Mutating a helical minibinder against TsaE

The starting design was a 64-residue minibinder that sat with its first and third helices against a mostly loop-built surface of bacterial TsaE, a tRNA threonylcarbamoyladenosine biosynthesis protein. All structures and binding outcomes here were computed, not measured.

Target sequence: MEYICKNLDDTKKLAEEFANTLVGGEVITLTGDLGAGKTTFTQFLAKAFGIKEAVTSPTFTLMNQYLSGKLKLYHFDMYRIDDIDEILETGLTEYFGAKDAVCLIEWAENIKPLLPQKLIKISIEKLGENERKFIIER

Starting binder: GLEEYSPRIQDAVHIIRNSLLQMGFSKRDIERGLDEFLSEYAGKMSDEQLDKKLHRYMRKRFLQ

Co-folded model of the target and the binder:
């Protein structure tokens, strides 16, 4: 499914509509170049869950968790994972598929063998200053 | 100083500092951990390898 968001309000509405389809247990991969809007989308999604904490980058921590919303959000950044054994040592893959949570994974290609078969894939392409193309594959 | 390292390593150090400070770790402890790692491993591997090993070392030192 392709969605053209002409402004930030369109992106916010898409994130809200997408959030309403989630029930827990989802694993979502999020792809896009720098500046494509991954952070903005993630913040809108977290807000749609009712998460009150500030959403910050998990680049160093590998995973940040947000427990205050109607669904928990586990936000991963696998950019610096070189070897799948590295992530297995952390135990963080145990969060994938948690029934009361949604996992959102940036740079998921670095851990491809560890991903579940059922994925939601989101890619974001910048078309203009505030214009974005979203592709959501269930 | 930090400027003697590549932009890649400088960026990695800044990311780690900012993250650990936000978690409430002391600047003294953070800088000691960074210095211990760089004293041991800088110049012994590629910057890509050093970047990844630095992140892993600091996570083990502070987050485990």
């Amino acid at each position: 499914m392709e969605y053209i968001c002409k402004n930030l309000d369109d992106t916010k509405k898409l994130a809200e509509e997408f959030a309403n389809t989630l029930v827990g247990g989802e694993v979502i991969t999020l792809t896009g170049d720098l500046g494509a809007g991954k952070t903005t989308f993630t913040q809108f999604l977290a807000k749609a869950f009712g998460i009150k904490e500030a959403v910050t980058s998990p680049t160093f921590t590998l995973m940040n968790q947000y427990l205050s919303g109607k669904l928990k959000l586990y936000h991963f950044d696998m950019y610096r994972i070189d070897d799948i054994d590295e992530i297995l040592e952390t135990g963080l893959t145990e969060y994938f598929g948690a029934k009361d949570a949604v996992c959102l994974i940036e740079w998921a290609e670095n851990i491809k063998p560890l991903l579940p078969q059922k994925l939601i894939k989101i890619s974001i392409e910048k078309l203009g200053e505030n214009e974005r193309k979203f592709i959501i594959e269930r | 100083g930090l400027e003697e390292y590549s932009p890649r390593i400088q960026d990695a150090v800044h990311i780690i500092r900012n993250s650990l400070l936000q978690m409430g770790f002391s600047k003294r402890d953070i800088e000691r951990g960074l210095d211990e790692f760089l004293s041991e491993y800088a110049g012994k591997m590629s910057d890509e390898q050093l970047d990844k090993k630095l992140h892993r070392y600091m996570r083990k030192r502070f987050l485990q």

Binder residues I16, S19 and L20 on helix 1 and H55, M58, R59 and L63 on helix 3 gathered around target F60. Alongside them, binder D51 paired with target R80, K52 with target D82, and R56 and R59 with target E86. Each round mutated the incumbent, meaning the best design up to then, and was compared with it.

1. Checked in silico, K52E with L63Y looked like a major downgrade. Binder K52 had formed a salt bridge with target D82, and L63 had rested on target F60 and T61. The variant had no reliable pose. Glutamate may have repelled D82, or tyrosine may have crowded the loop, but this round could not separate those possibilities.

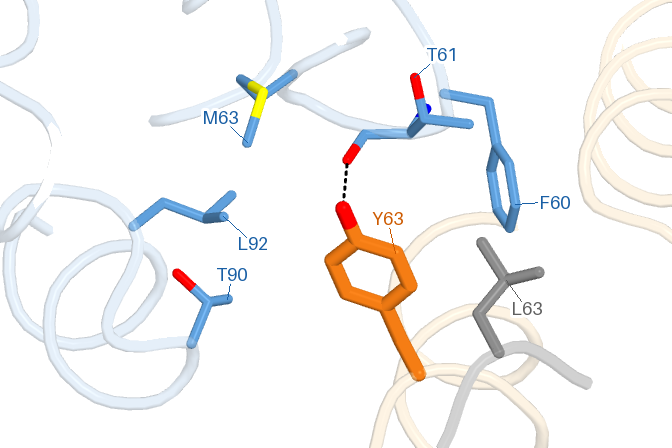
L63Y near target F60, T61, M63, T90 and L92, with the old side chain gray, the new one orange and target residues blue. In every panel, a dashed line is a polar contact in that particular model; the text follows the consensus of the predictions, so the two can differ.

2. The binder bearing H55L was predicted to engage the target more tightly than the incumbent did. Leucine gave up histidine's hydrogen bond to target R80 but still lay against F60 and R80, plausibly suiting the aromatic ring and the arginine's hydrocarbon stem. Binder R8 and D11 gained salt bridges to target D82 and R80 respectively, while R56 and R59 lost theirs to target E86. H55L was carried forward.

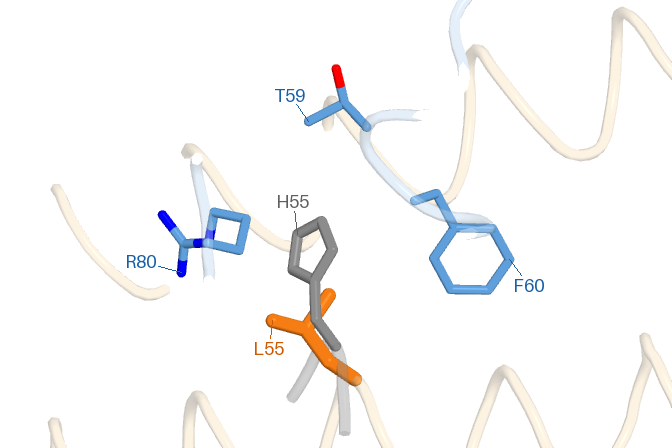
H55L with target T59, F60 and R80.

3. For R59Y, the computed call was much worse. Binder R59 had hydrogen-bonded to the backbone of target F60 and leaned on F60 and L62. With tyrosine, no dependable pose emerged, so losing that backbone bond was only a possible explanation. Arginine stayed.

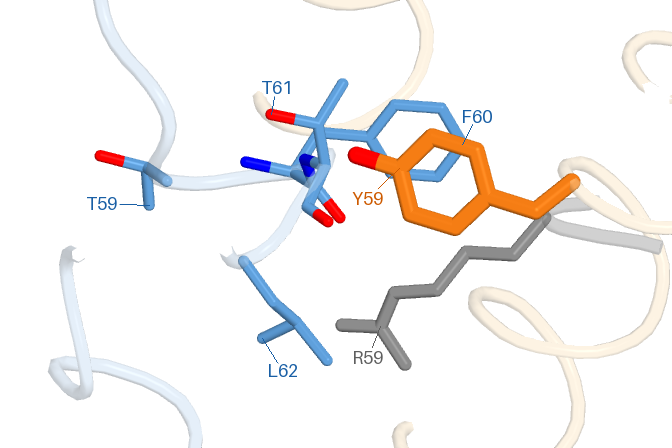
R59Y laid onto the earlier design's pose, with target T59, F60, T61 and L62.

4. In the R56N variant, predicted recognition of the target was poorer. In the incumbent, binder R56 reached target E89 to form a salt bridge, whereas asparagine made no lasting contact. A short, neutral side chain presumably could not replace a long cation facing this acidic patch.

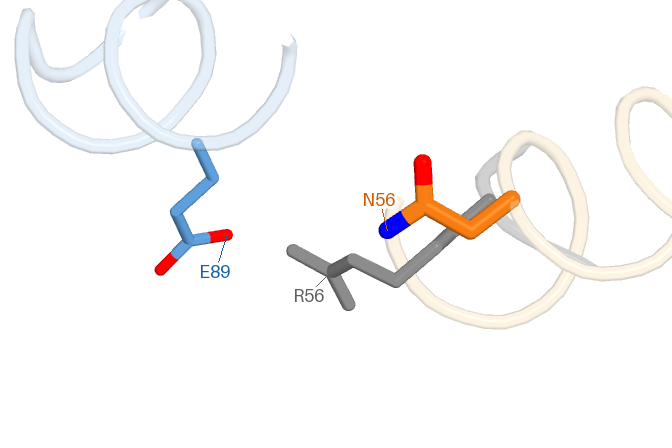
R56N with target E89.

5. Binding was modelled for S19A with D51N, and the pair hurt it badly. Binder S19 had touched target F60, and D51 had paired with target R80. The mutations removed a hydroxyl and a negative charge, respectively, and the complex could not be placed with confidence. Neither could be blamed individually from this result.

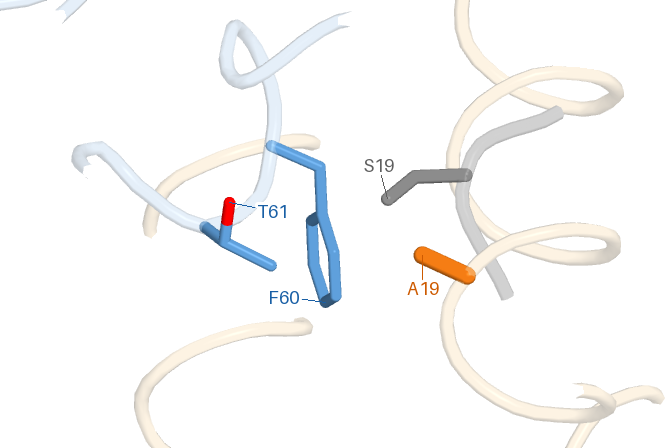
S19A with target F60 and T61.

6. Per the model, binding after D11G moved sharply downward. The salt bridge from binder D11 to target R80 shrank to a glancing contact. Binder R8 also lost its bridge to target D82, and I15 came away from target Y79 and R80. Glycine both removed the charge and probably loosened helix 1, which would fit losses spreading to its neighbours.

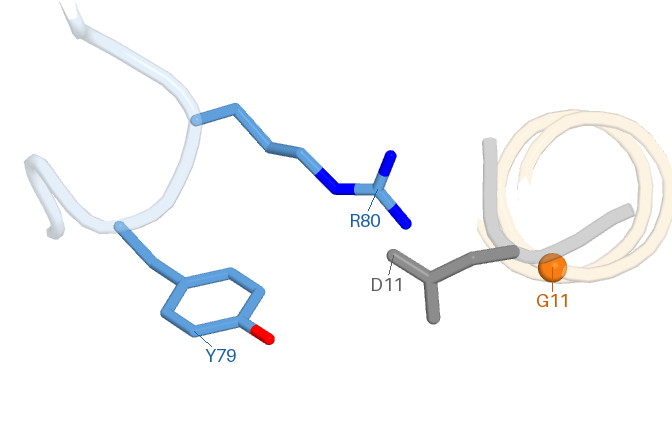
D11G with target Y79 and R80.

7. S19W with M58D looked like a severe downgrade in silico. Binder S19 and M58 had both lain against target F60, and the variant yielded no trustworthy pose. Tryptophan may have been too bulky for the serine's space, and a carboxylate would be a poor neighbour for a phenyl ring. Either could have been enough.

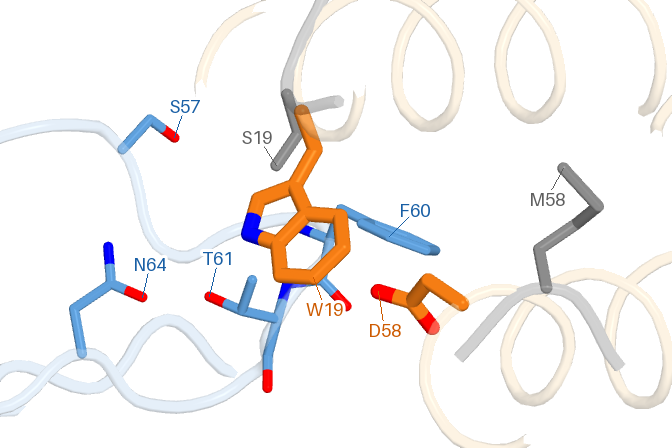
S19W and M58D laid onto the earlier design's pose, with target S57, F60, T61 and N64.

8. With Q22L, the binder was expected to hold the target far less tightly than the incumbent did. Leucine touched target T56 just as glutamine had, so the local contact did not explain the drop. Farther away, binder I15 lost target Y79 and R80, and K52 lost a hydrogen bond to the target R80 backbone, suggesting a subtle change in seating.

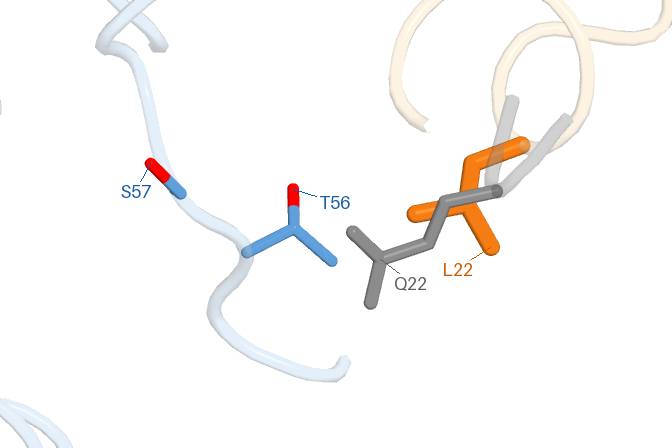
Q22L with target T56 and S57.

9. N18Y with L38F drew a computed call of better. Neither binder position, on helices 1 and 2 respectively, touched the target consistently before or after. The contact gained was between binder R8 and target R80. The aromatics may have altered the binder's own packing, but the interface offered little explanation and neither could be credited alone. Both were kept.

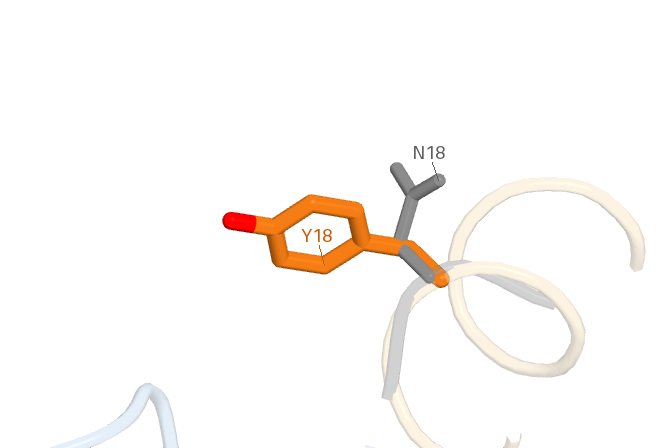
N18Y, with no target residue close enough to be drawn.

10. In the variant combining K52R and R59N, modelled recognition was far poorer. Binder K52 had been bridging to target D82 and E86, while R59 held the target F60 backbone and touched L62. No convincing pose remained. Arginine preserved the charge at 52 but changed its geometry, and asparagine shortened the reach at 59; their effects were not separable.

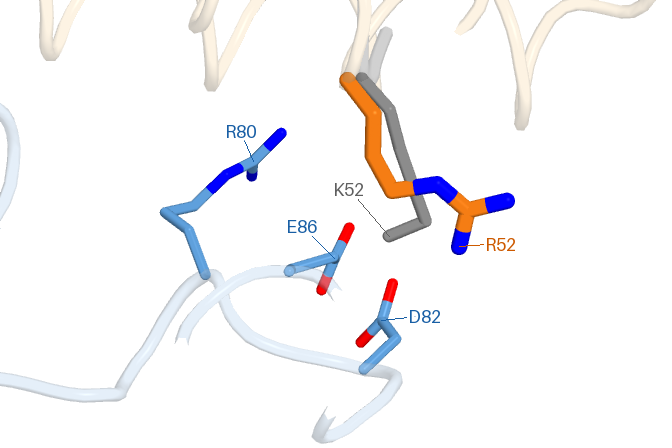
K52R laid onto the earlier design's pose, with target R80, D82 and E86.

11. R8D with I15Y was evaluated next and greatly hurt predicted binding. Binder R8 had made a salt bridge with target D82 and a backbone hydrogen bond with R80, while I15 nestled among target T59, F60, Y79 and R80. The variant found no secure placement. Charge reversal near D82 and a large ring in a snug site were both plausible causes.

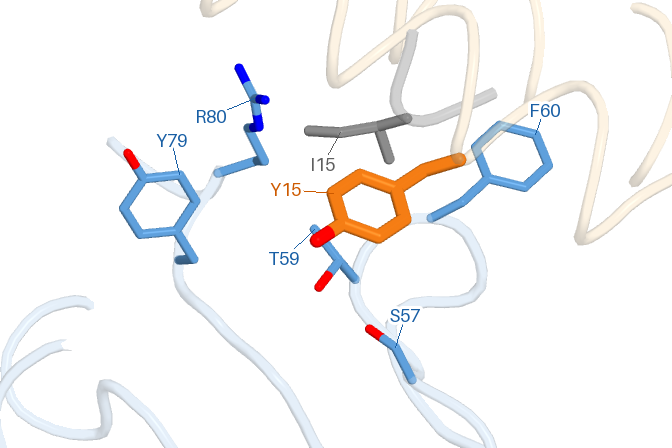
I15Y with target S57, T59, F60, Y79 and R80.

12. After R59E, modelled binding fell steeply. Glutamate still touched target F60 but lost the backbone hydrogen bond and the contact with L62, pairing with target R80 instead. The pose shifted: binder R8 left R80, and D11 and I15 met target L34. The new salt bridge may have drawn the binder into a less favorable position.

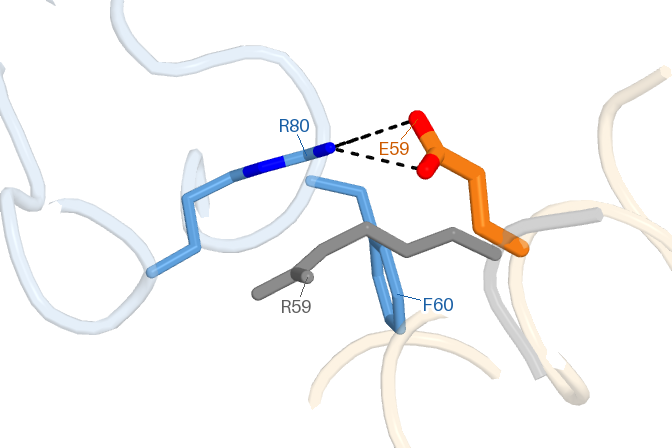
R59E with target F60 and R80, the old binder laid onto the new pose.

13. Checked computationally, A12V looked like a large downgrade. Binder A12 had only grazed target R80, and valine made no persistent contact. Binder R8 lost its hold on target R80 and D82 and hydrogen-bonded to target Y79 instead. The branched side chain, less suited to a helix, perhaps disturbed how helix 1 sat.

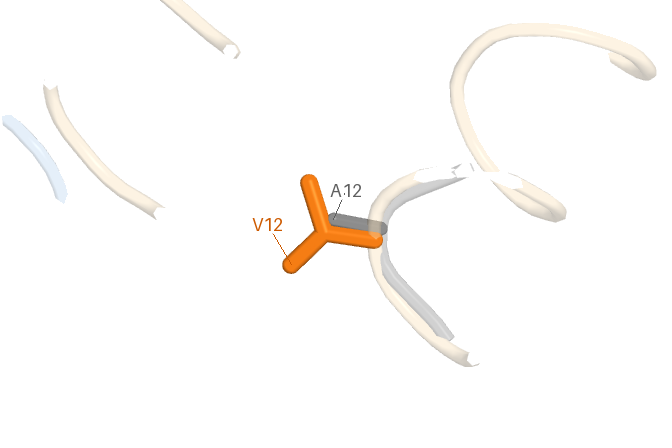
A12V, the old binder laid onto the new pose, with no target residue close enough to be drawn.

14. The binder carrying D51V was predicted to grip much less tightly than the incumbent. Aspartate's salt bridge to target R80 disappeared, and valine merely brushed target Y79. The pose shifted, with binder K52 settling against Y79 and R80 as R8 let go of R80. Valine could offer neither residue a side-chain polar bond, a likely cost.

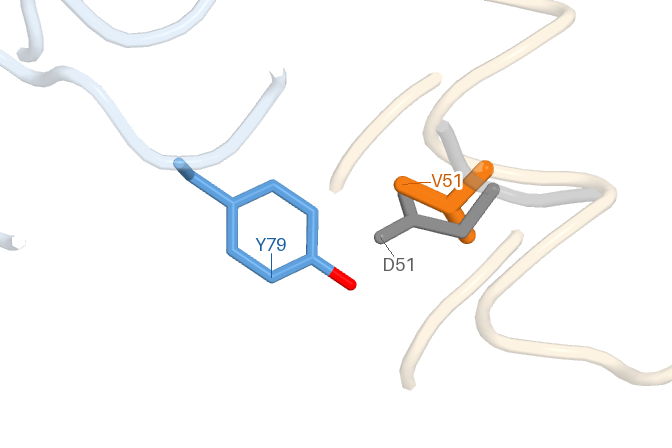
D51V with target Y79, the old binder laid onto the new pose.

15. R59Y came up again, and the computed call was better. Tyrosine traded arginine's bond to the target F60 backbone for packing against target T61, L62 and T90, a surface whose methyl groups could suit a ring. The pose shifted, bringing binder Y18 onto target T56 and letting R8 and D51 hydrogen-bond to target Y79. The same mutation had fared far worse in round 3, before N18Y and L38F, so its value apparently depended on that background. It was carried forward.

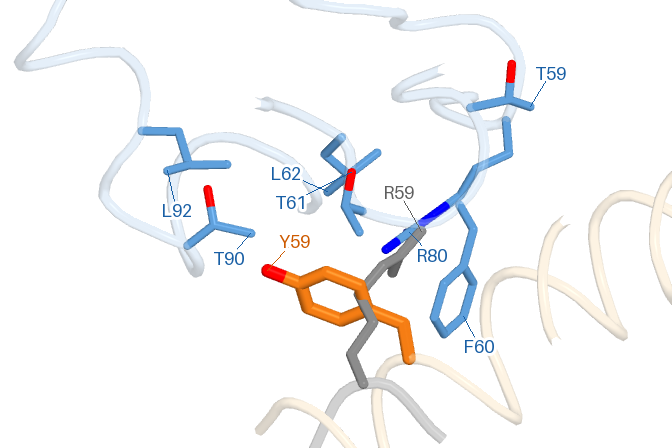
R59Y with target T59, F60, T61, L62, R80, T90 and L92.

16. In the variant with R8M and D51N, predicted recognition was better. Methionine dropped arginine's hydrogen bond to target Y79 and only skimmed it, while asparagine kept the hydrogen bond aspartate had made to Y79. Binder I15 moved from target F60 to S57, and L55 gained target T59. With neither 8 nor 51 forming a salt bridge in the incumbent, their charges had perhaps become dispensable. Both mutations were kept, with the credit shared.

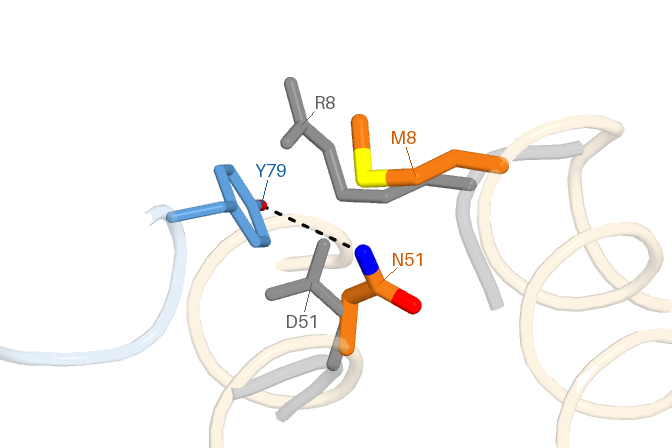
D51N and R8M with target Y79.

17. Binding was computed for S19N with R56K, which damaged it heavily. Binder S19 had sat on target F60, and R56 had bonded to the target R80 backbone while bridging to D82 and E86. The variant took a different pose, with N19 hydrogen-bonding to target Q65 and the M63 backbone, and K56 scarcely reaching target E89 and T90. Extra bulk at 19 or loss of arginine's broad bonding head could each have displaced it.

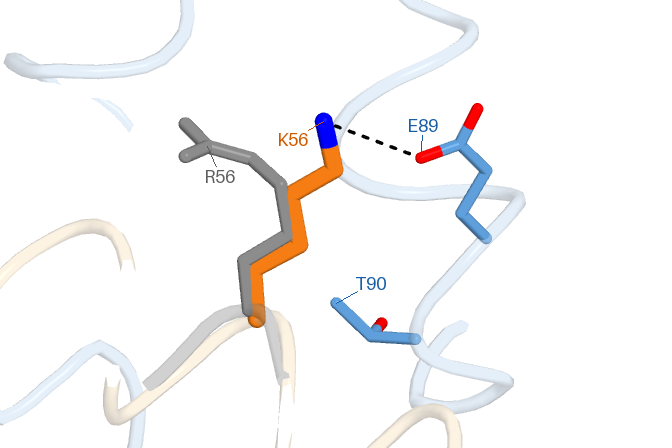
R56K with target E89 and T90, the old binder laid onto the new pose.

18. According to the model, L55N sent binding far downward. Binder L55 had filled the space among target T59, F60, Y79 and R80, and asparagine left no credible pose. Together with the gain from replacing histidine in round 2, this suggested that the site preferred a nonpolar side chain.

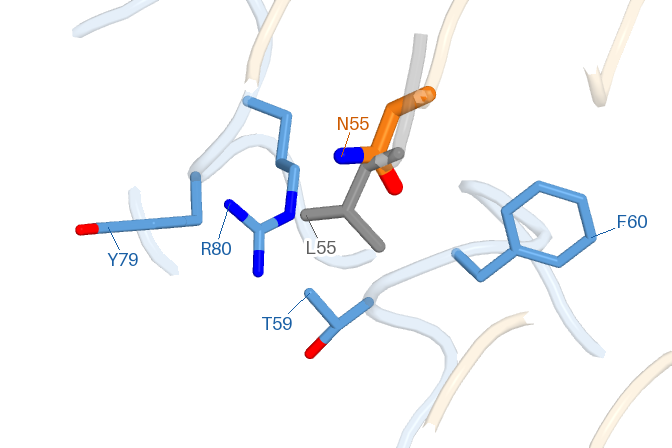
L55N with target T59, F60, Y79 and R80.

19. Checked alone in silico, S19A looked like a big downgrade. Alanine still touched target F60, but binder I15 lost target S57, and N51 and K52 lost their hydrogen bonds to target Y79. The serine hydroxyl may have helped set the seating, though no target hydrogen bond from it was seen. S19A thus became a plausible cause of the drop in round 5.

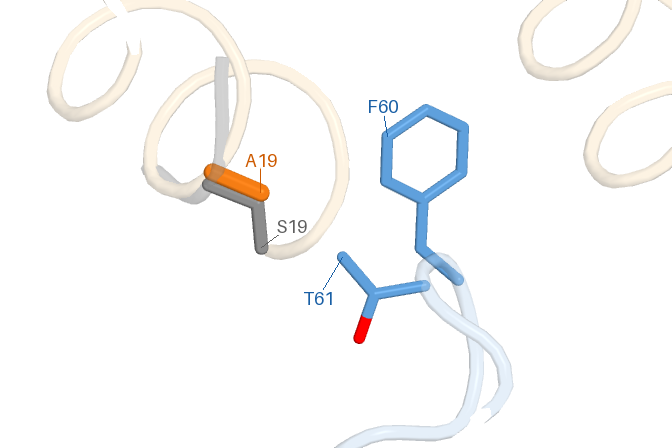
S19A with target F60 and T61.

The best design was the one from round 16, carrying R8M, N18Y, L38F, D51N, H55L and R59Y. Its modelled interface was confident, and it was predicted to bind far better than the start.

Final binder: GLEEYSPMIQDAVHIIRYSLLQMGFSKRDIERGLDEFFSEYAGKMSDEQLNKKLLRYMYKRFLQ

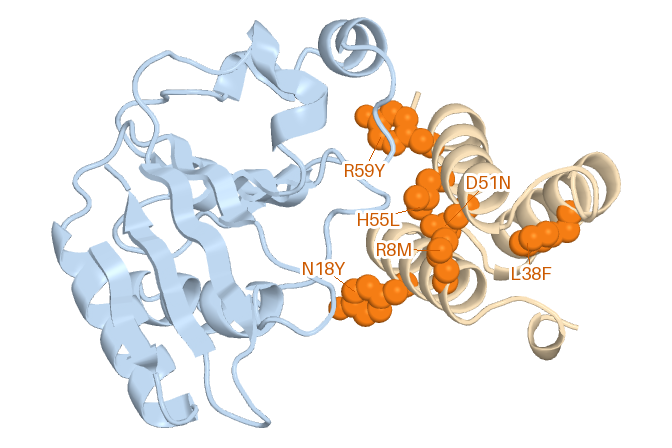
The final complex, with the target pale blue, the binder pale orange and side chains that differ from the start as orange spheres.

The predictions favored a largely nonpolar cradle for target F60, built from binder I16, L20, L55, M58 and L63, with a small serine at 19. Leucine at 55 also reached target T59, Y79 and R80. Tyrosine at 59 covered target T61, L62 and T90, but was favored only once Y18 and F38 were present. Binder I15 and Y18 rested on target S57 and T56.

Beside that cradle, the predictions favored hydrogen-bonding side chains facing target Y79, here binder E48 and N51, and long cations, K52 and R56, facing the acidic patch of target D82 and E86. Disfavored on their own were asparagine at binder 55 or 56, glutamate at 59, valine at 12 or 51, glycine at 11, leucine at 22 and alanine at 19. Acids at 8, 52 and 58 and larger residues at 15, 19 and 63 fared poorly only in paired mutations, so those warnings were less certain.